Side-chain swaps in a nanobody against a GntR family regulator

The target was a DNA-binding transcriptional regulator of the GntR family, from Eubacteriales.

Target sequence: MTKKSLKSQAYNNIKEKIISCEYSPGMLLNEEILCETFNVSRTPIRDALSRLEQEGLITIRPKKGIIVSSLSISEVNNLFELRLLLEPYSIQNYGYTLDENVLMDYYQKFLRMDLTRDSKNFFVIDDNFHDFLNNAVPNHYIQENFKIINNQNQRIRIITGQRAVQRLEDTRSEHLAIVKACVKKDWKAAAEAMYEHLLQSKNATFEMLLSRDDLLLNT

Starting nanobody, numbered sequentially along the chain: QVQLVESGGGLVQPGGSLRLSCAASGFDPERYTTEFMGWFRQAPGQGLEAVAAIIGNSDYTYYADSVKGRFTISRDNSKNTLYLQMNSLRAEDTAVYYCAAGLIDREDPYSPERYWGQGTLVTVSS

Modelled complex:
């Protein structure tokens, strides 16, 4: 437990900084600085970096070093294409297995939430809701793709959602539409509501990305 | 070298129409792929606002909520030109409109390059 904990600690620590955007998209990382920052030797750091590269969170470039993966407009477009294929499918084909009591709990959470005071908590509830819906799918290859989606969504939400308070109100309404359809066991309508939510999320994400002039937009 | 040249701005009455053009040149399409091409605007005393963009190779078209249903973005690949058809113009559409492109070098996809035109003024006034 403790030996794997040291390797897992290096991986988890670096991953958390990437997901939280403390290590921002496009940022250059240095292996020696990582060793010093986390007080670990090169072997666990190299193992952690290899895992992070396999998960698409960094790219190791010859002569350029270790680069945190970008959130370019193209990457976001690719991510939403995958979401539009998988997330409505999950509800339509496996939504019938969802626990109705848990659905009602999410309905009440979205209905009662004060987004002017609970915006940070909204993202936690939002992630848990999507995980709840997506975990209905038994296909482990689809589940592996949901892990990739979740990692990138967390980065996107930190960059865009914190700057889009009006969008949070719209997102709540979209989630209520999904949950209402699920409670009625209308899985086709629930899938359509999810599809519409993803289109609106895609549009809002591009609005925020196109308004940035830092890491994703250069001169 | 990459150049974006806007044209088509001018004075128009509310409810009128204008068509903006942006001629793009100076890049090798076999080496570079287009991340986006789009129109941005800046009204006096305001920040820069994204108006409309074509994402990828016309895979997705973004419109700001304020212009949906009134503006249409399009691209003519044979002329390498981006267009913005602006209908039902309002006083609040008055701004300098800039064409912008994001280009990705296939050999270095993690350092996107941004290019801007000089801007063209659109004035909507009676």
């Amino acid at each position: 437990m403790t030996k794997k904990s040291l390797k897992s600690q290096a991986y988890n620590n670096i991953k958390e900084k990437i997901i939280s955007c403390e290590y921002s998209p496009g940022m250059l990382l240095n292996e020696e600085i990582l060793c010093e920052t986390f007080n670990v030797s090169r072997t666990p750091i190299r193992d952690a970096l290899s895992r992070l590269e396999q998960e698409g969170l960094i790219t190791i470039r010859p002569k350029k070093g270790i680069i945190v993966s970008s959130l370019s407009i193209s990457e976001v477009n690719n991510l939403f294409e995958l979401r539009l294929l998988l997330e409505p499918y999950s509800i339509q084909n496996y939504g019938y297995t969802l626990d109705e009591n848990v659905l009602m709990d999410y309905y009440q959470k979205f209905l009662r939430m004060d987004l002017t005071r609970d915006s940070k908590n909204f993202f936690v509830i939002d992630d848990n809701f999507h995980d709840f819906l997506n975990n209905a799918v038994p296909n482990h290859y689809i589940q592996e793709n949901f892990k990739i989606i979740n990692n990138q969504n967390q980065r996107i939400r930190i960059i865009t959602g914190q700057r889009a308070v009006q969008r949070l109100e719209d997102t709540r309404s979209e989630h209520l539409a999904i949950v209402k359809a699920c409670v009625k066991k209308d899985w086709k309508a629930a899938a359509e509501a999810m599809y519409e939510h993803l289109l609106q999320s895609k549009n809002a994400t591009f609005e925020m990305l196109l308004s940035r002039d830092d890491l994703l937009l250069n001169t | 070298q990459v150049q974006l040249v806007e044209s088509g701005g001018g004075l128009v009455q509310p409810g009128g129409s204008l068509r903006l053009s942006c001629a793009a040149s100076g890049f090798d399409p076999e080496r570079y792929t287009t991340e986006f091409m789009g129109w941005f605007r800046q009204a006096p005393g305001q920040g820069l606002e994204a108006v409309a963009a074509i994402i990828g190779n016309s895979d997705y078209t973004y419109y700001a909520d304020s212009v949906k249903g009134r503006f249409t973005i399009s691209r003519d690949n044979s002329k390498n030109t981006l267009y913005l058809q602006m209908n039902s113009l309002r006083a609040e559409d008055t701004a300098v409109y800039y064409c912008a492109a994001g280009l990705i070098d296939r050999e270095d996809p993690y350092s996107p390059e941004r290019y801007w035109g000089q801007g063209t003024l659109v004035t909507v006034s009676s």

All structures and binding effects here are computed predictions, not measurements, and may be mistaken.

The first mutant, E35D+Y62R, was predicted to bind more weakly than the starting design, which remained the incumbent. In CDR1, E35 had touched the target's I73 and hydrogen-bonded to its backbone, while Y62 in CDR2 had rested against the target's helical residues N203, E207 and L210. The mutant could not be placed reliably, and the loss could not be assigned to either swap alone.

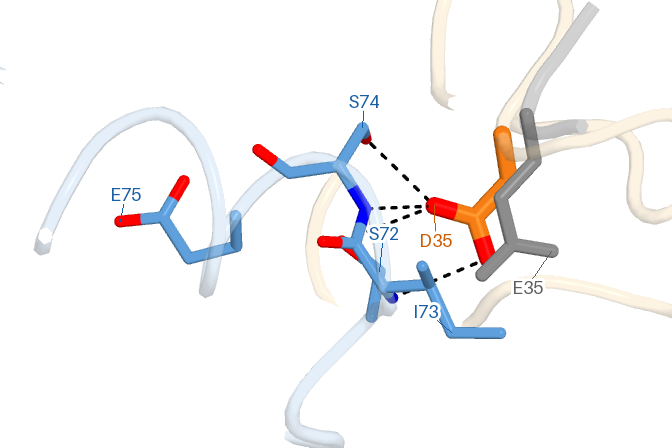
E35D near target residues S72, I73, S74 and E75, with the old side chain gray, the new one orange and the target's residues blue. These views use one predicted model apiece and draw its polar contacts as dashes; the text counts only contacts that most of the models share.

When P109R was introduced into CDR3, the modelled complex was about as tight as before. The proline had made no consistent contact, and the arginine only grazed the target's R61, a residue of like charge. The swap was not kept.

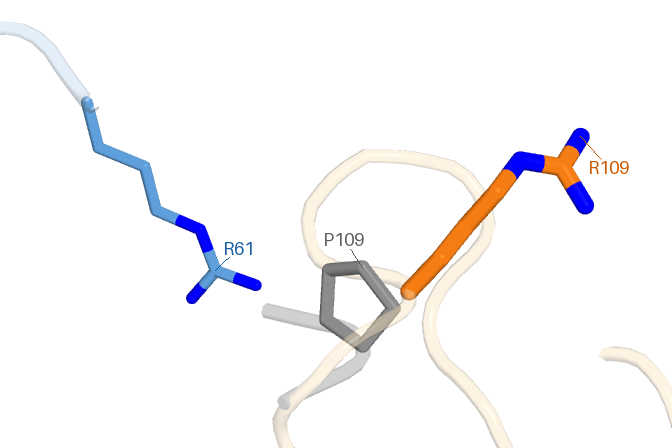
P109R beside the target's R61.

With Y110K, the hold on the target was expected to persist essentially unchanged. This CDR3 tyrosine had brushed the target's T59, R61 and S70; lysine did the same and just reached E75. The nanobody shifted, parting its A50, I55 and Y60 from the target's L210, N77 and K202, respectively. Those losses carried no evident cost, but the incumbent stayed.

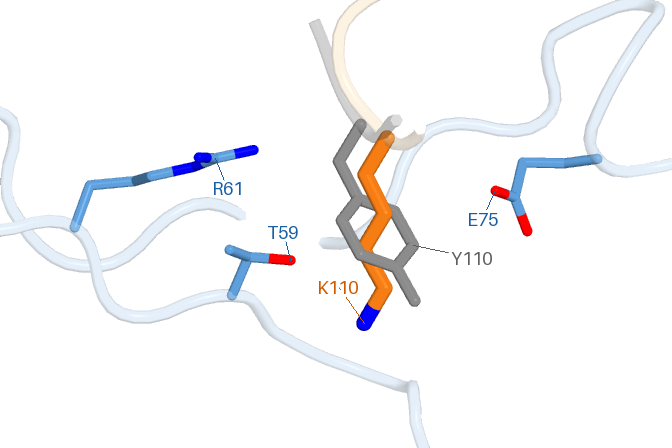
Y110K with target residues T59, R61 and E75, the old binder laid onto the new pose.

The mutant with I104M+Y110M was a stronger predicted binder than the incumbent and replaced it. Position 104 in CDR3 traded a glancing contact with the target's S74 for one with S72. M110 settled against G26 and I67 in the target's strands, where a flexible, nonpolar side chain may fit readily. Elsewhere, the binder's E35 gained a hydrogen bond to the target's S72 but ceased packing against I73, and the binder's D108 lost its salt bridge to R61. Because the swaps came together, neither could be credited alone.

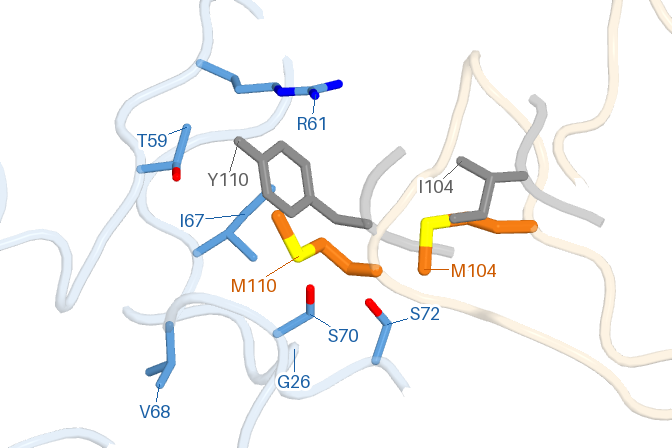
I104M+Y110M among target residues G26, T59, R61, I67, V68, S70 and S72.

When Y60T was introduced into CDR2, the computed complex was tighter, and the swap was carried forward. Tyrosine had lain against the target's K202 and F206 and hydrogen-bonded to N203. Threonine kept the contact with F206 and engaged the target's N77 through both packing and a hydrogen bond. A short side chain bearing a methyl and a hydroxyl seemed well matched to these aromatic and amide neighbours, even though the binder's M110 lost its contact with I67.

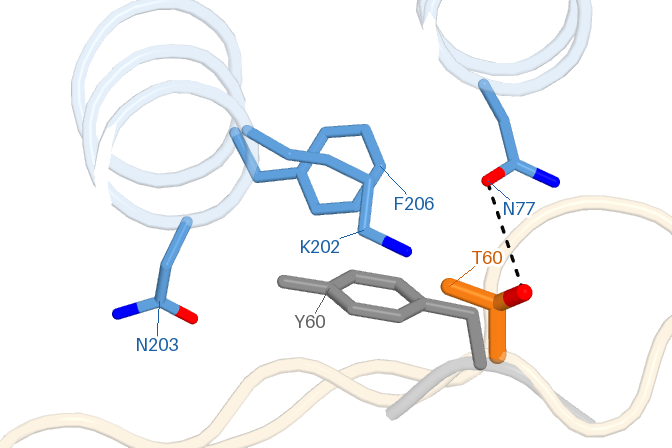
Y60T with target residues N77, K202, N203 and F206.

With Y62F, binding was expected to stay much the same. Phenylalanine covered the target's N203, F206, E207 and L210 just as tyrosine had, which suggested that the ring did the work and the hydroxyl added little. The incumbent kept its tyrosine.

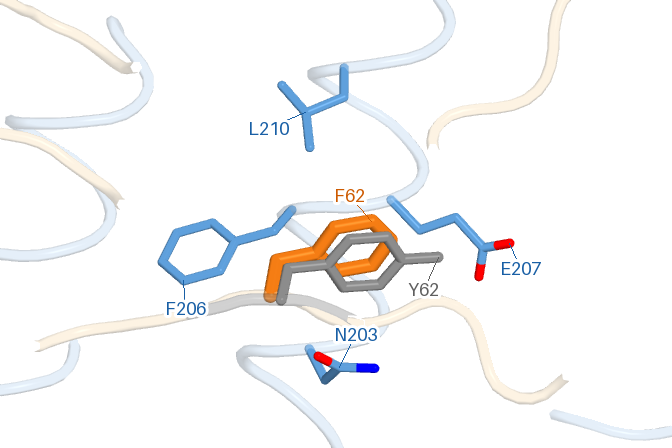
Y62F against the target's N203, F206, E207 and L210.

The mutant with Y62D+P109Y was predicted to bind far more weakly than the incumbent and yielded no dependable pose. The binder's P109 had only skimmed the target's R61, whereas Y62 had lain across a helix. Aspartate removed that ring and would have put a negative charge near the target's E207. This was a plausible cause, although a contribution from P109Y could not be excluded.

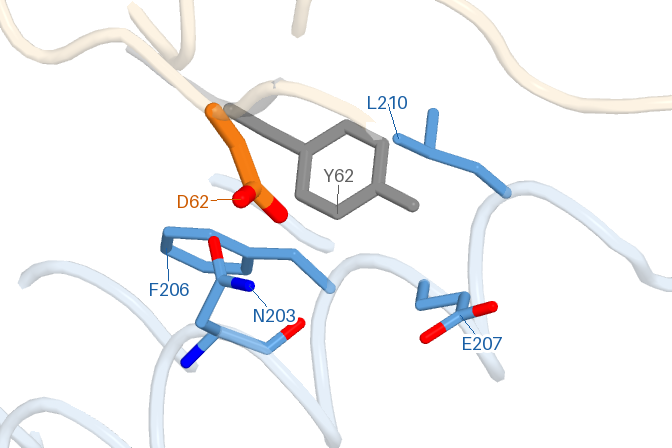
Y62D with target residues N203, F206, E207 and L210, the mutant laid onto the earlier design's pose.

When P112W was introduced into CDR3, the predicted complex was not appreciably tighter or looser. Proline had lacked a steady partner, and tryptophan reached L217 in a loop near the end of the target chain. Nonpolar contact with a possibly mobile tail seemed to be worth little, and the swap was set aside.

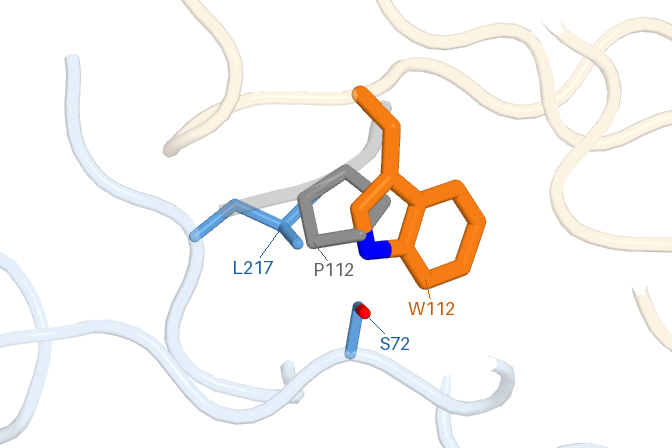
P112W with the target's S72 and L217.

With Y62V, the hold on the target was expected to weaken. Valine still met the target's F206 and E207 but no longer reached N203 or L210, and the nanobody moved. Its E35 lost hydrogen bonds to the target's S72 and S74, its T60 switched hydrogen-bond partners from N77 to K202, and its D65 came close to the like-charged E207. Set beside the tolerated phenylalanine, this rejected swap suggested that a broad ring at position 62 helped to seat the whole binder.

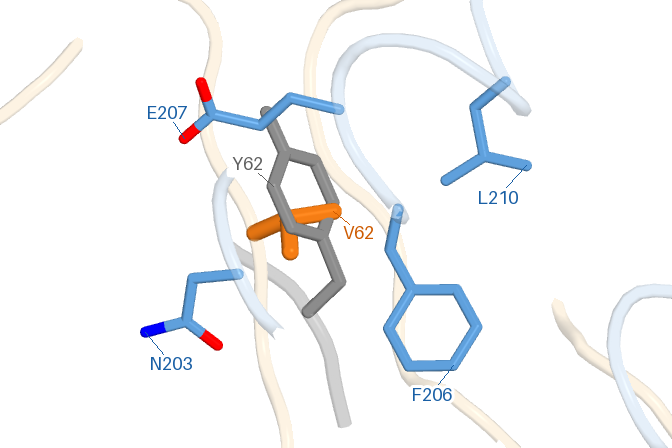
Y62V beside target residues N203, F206, E207 and L210.

The mutant with I55Y was a far weaker predicted binder than the incumbent. This CDR2 isoleucine had nestled among the target's I73, N77 and F206, bridging helical stretches distant in sequence. With tyrosine, no trustworthy arrangement emerged. The longer, rigid side chain was probably a poor fit for that space.

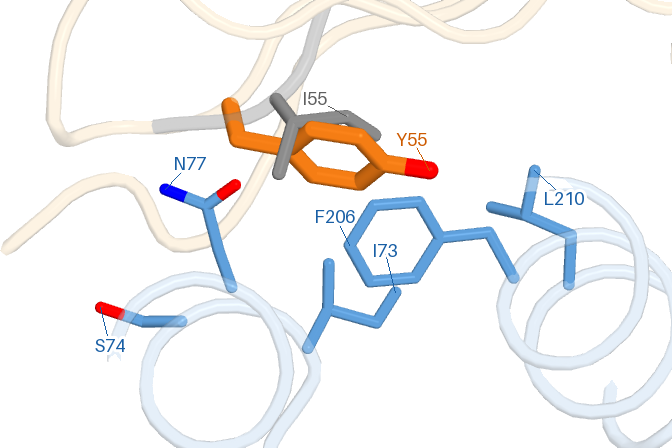
I55Y among the target's I73, S74, N77, F206 and L210.

When F36K was introduced into CDR1, the computed complex was much weaker. Phenylalanine had pressed against the target's I73 and L210, both aliphatic, and the lysine mutant had no well-defined placement. The likely penalty was the loss of an aromatic surface, together with the cost of bringing a charge into a hydrophobic patch. The incumbent retained F36.

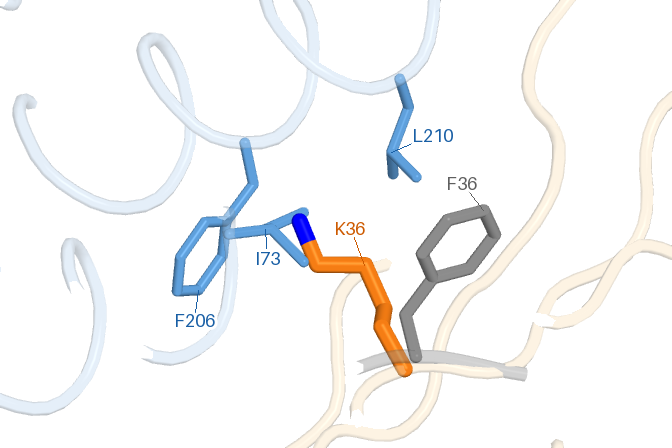
F36K with target residues I73, F206 and L210, the mutant laid onto the earlier design's pose.

With E35D applied alone, binding was expected to strengthen, and this mutant became the incumbent. Glutamate had hydrogen-bonded to the target's S72 and S74, including the backbone of S74. Aspartate kept those bonds, added one to the backbone of I73 and packed against S72 and I73. The shorter side chain apparently set its carboxylate more snugly at the start of a helix, where free backbone NH groups welcome a negative charge. The binder's L48 and I55 also gained contacts with the target's L216 and S74, respectively. In hindsight, Y62R was the likelier liability in E35D+Y62R, though the background had since changed.

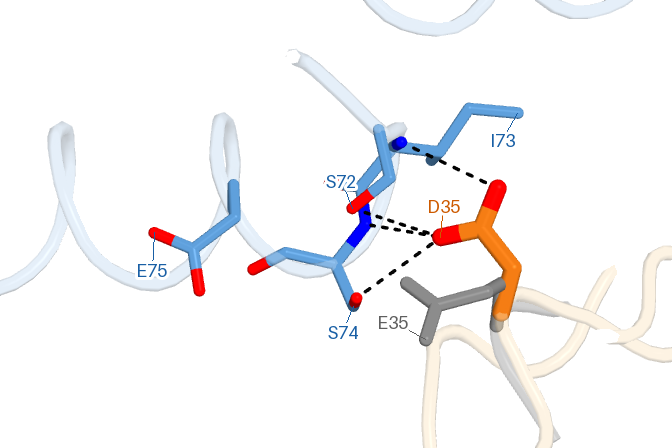
E35D beside the target's S72, I73, S74 and E75.

The mutant with M110Y, which restored the starting residue, was comparable to the incumbent in predicted binding. Methionine had rested on the target's G26, while tyrosine only brushed S70. Methionine was retained but appeared dispensable in this setting. That raised the possibility that I104M had mattered in the earlier pair, although its faint contact offered no explanation.

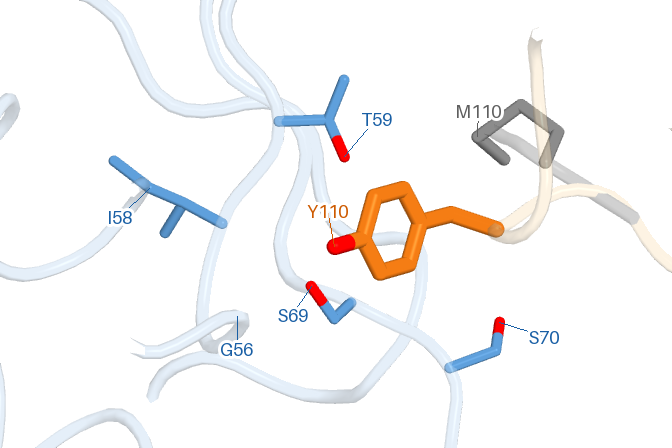
M110Y with target residues G56, I58, T59, S69 and S70, the old binder laid onto the new pose.

When P112Q was introduced, the modelled complex was of much the same strength. Proline by now lay just within reach of the target's S72, and glutamine made only marginal contact with L71, S72 and L215. Its amide found no hydrogen-bond partner on the target, and the swap was dropped.

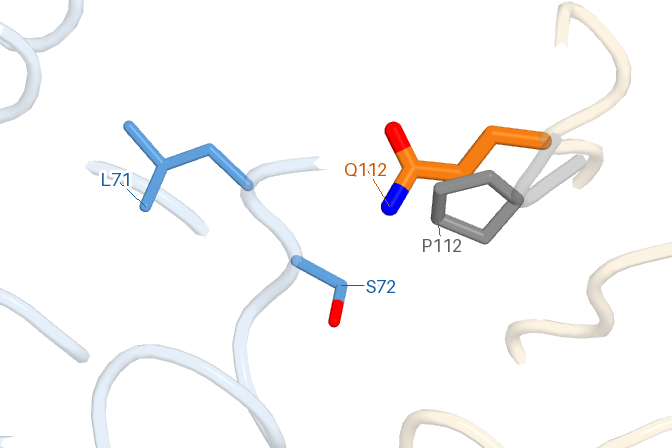
P112Q near the target's L71 and S72.

With I55Y applied to the incumbent that now carried D35, binding was expected to weaken sharply. This time the mutant could be placed. Tyrosine met the target's I73, N77 and F206 but lacked isoleucine's contact with S74, and the binder's T60 came away from F206. New backbone hydrogen bonds, from the binder's D35 and E107 to the target's S74 and K64 respectively, did not compensate. The bulky ring seemed to disturb the packing around F206, and isoleucine stayed.

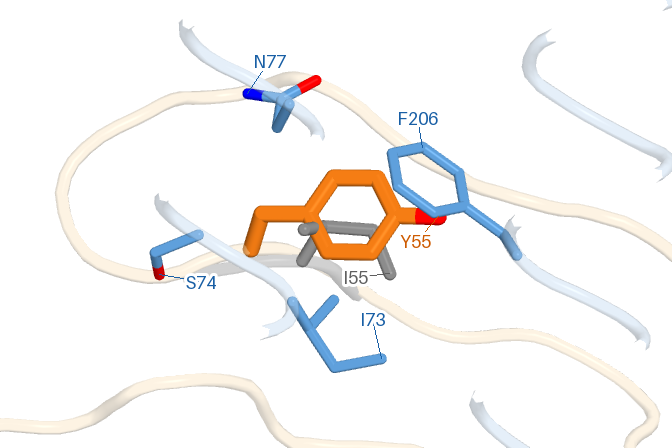
I55Y with target residues I73, S74, N77 and F206.

The mutant with Y62R+P109Y was predicted to be a far weaker binder than the incumbent. Arginine hydrogen-bonded to the target's N203 and touched F206 but gave up tyrosine's contacts with E207 and L210. At position 109, proline's packing against the target's I67 gave way to faint contacts with R61 and S70. The binder's T60 also lost its hydrogen bond to N77 and its contact with F206. New polar bonds appeared a poor exchange for these losses, but the effects of the two swaps could not be separated.

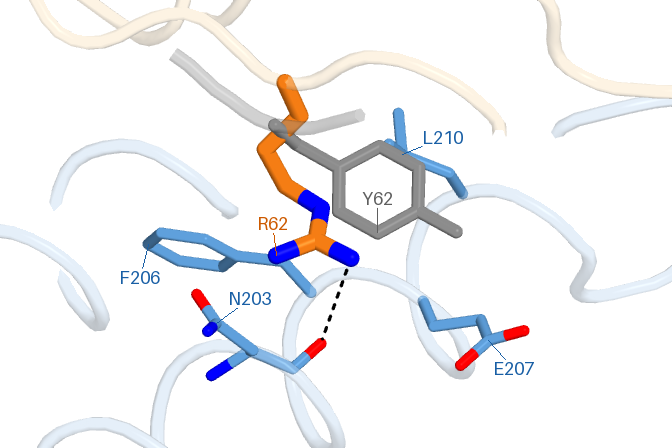
Y62R against target residues N203, F206, E207 and L210.

When P112H was introduced, the computed affinity was essentially no different. Histidine leaned on the target's S72, which proline had merely grazed, and was not adopted. Like tryptophan and glutamine before it, it pointed to a tolerant position with little to offer.

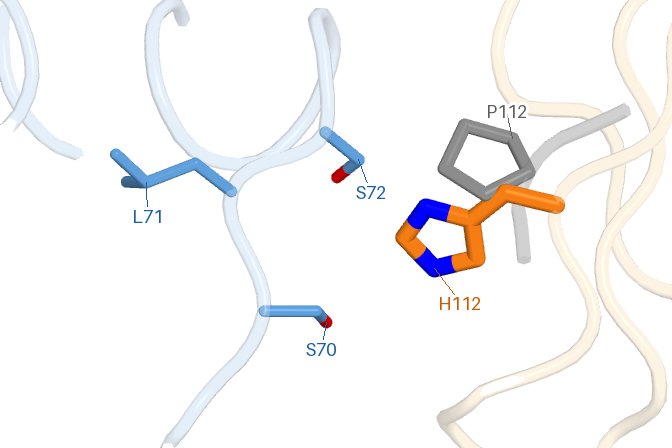
P112H beside the target's S70, L71 and S72.

The best design overall carried E35D+Y60T+I104M+Y110M. It was predicted to bind far better than the start, and its interface was modelled with moderate confidence.

Final sequence: QVQLVESGGGLVQPGGSLRLSCAASGFDPERYTTDFMGWFRQAPGQGLEAVAAIIGNSDTTYYADSVKGRFTISRDNSKNTLYLQMNSLRAEDTAVYYCAAGLMDREDPMSPERYWGQGTLVTVSS

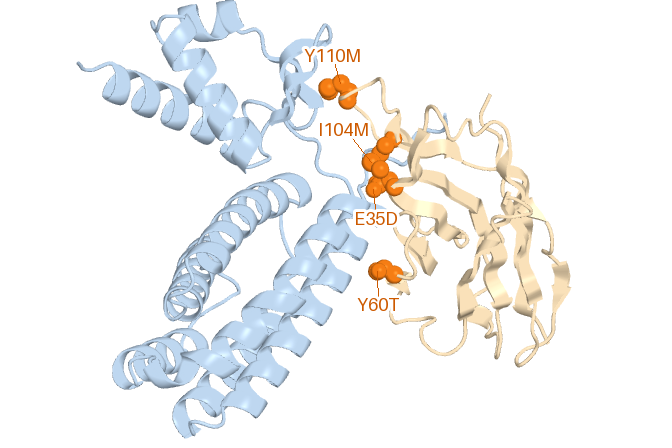
The whole final complex, with the target pale blue, the binder pale orange and the side chains that differ from the start as orange spheres.

The predictions favored a binder that covered the target's I73, F206 and L210 with well-fitted nonpolar side chains: phenylalanine at binder position 36, isoleucine at 55 and an aromatic ring, tyrosine or phenylalanine, at 62. Beside this patch they favored short polar residues, with aspartate at 35 bonding to the target's S72 to S74 and threonine at 60 bonding to its N77. Methionines at 104 and 110 helped as a pair, while single swaps at 109, 110 and 112 made little difference. The choices to avoid were lysine at 36, a bulky tyrosine at 55 and a small side chain such as valine at 62. Charged residues at 62 and tyrosine at 109 also fared poorly, although they were tried only in double mutants.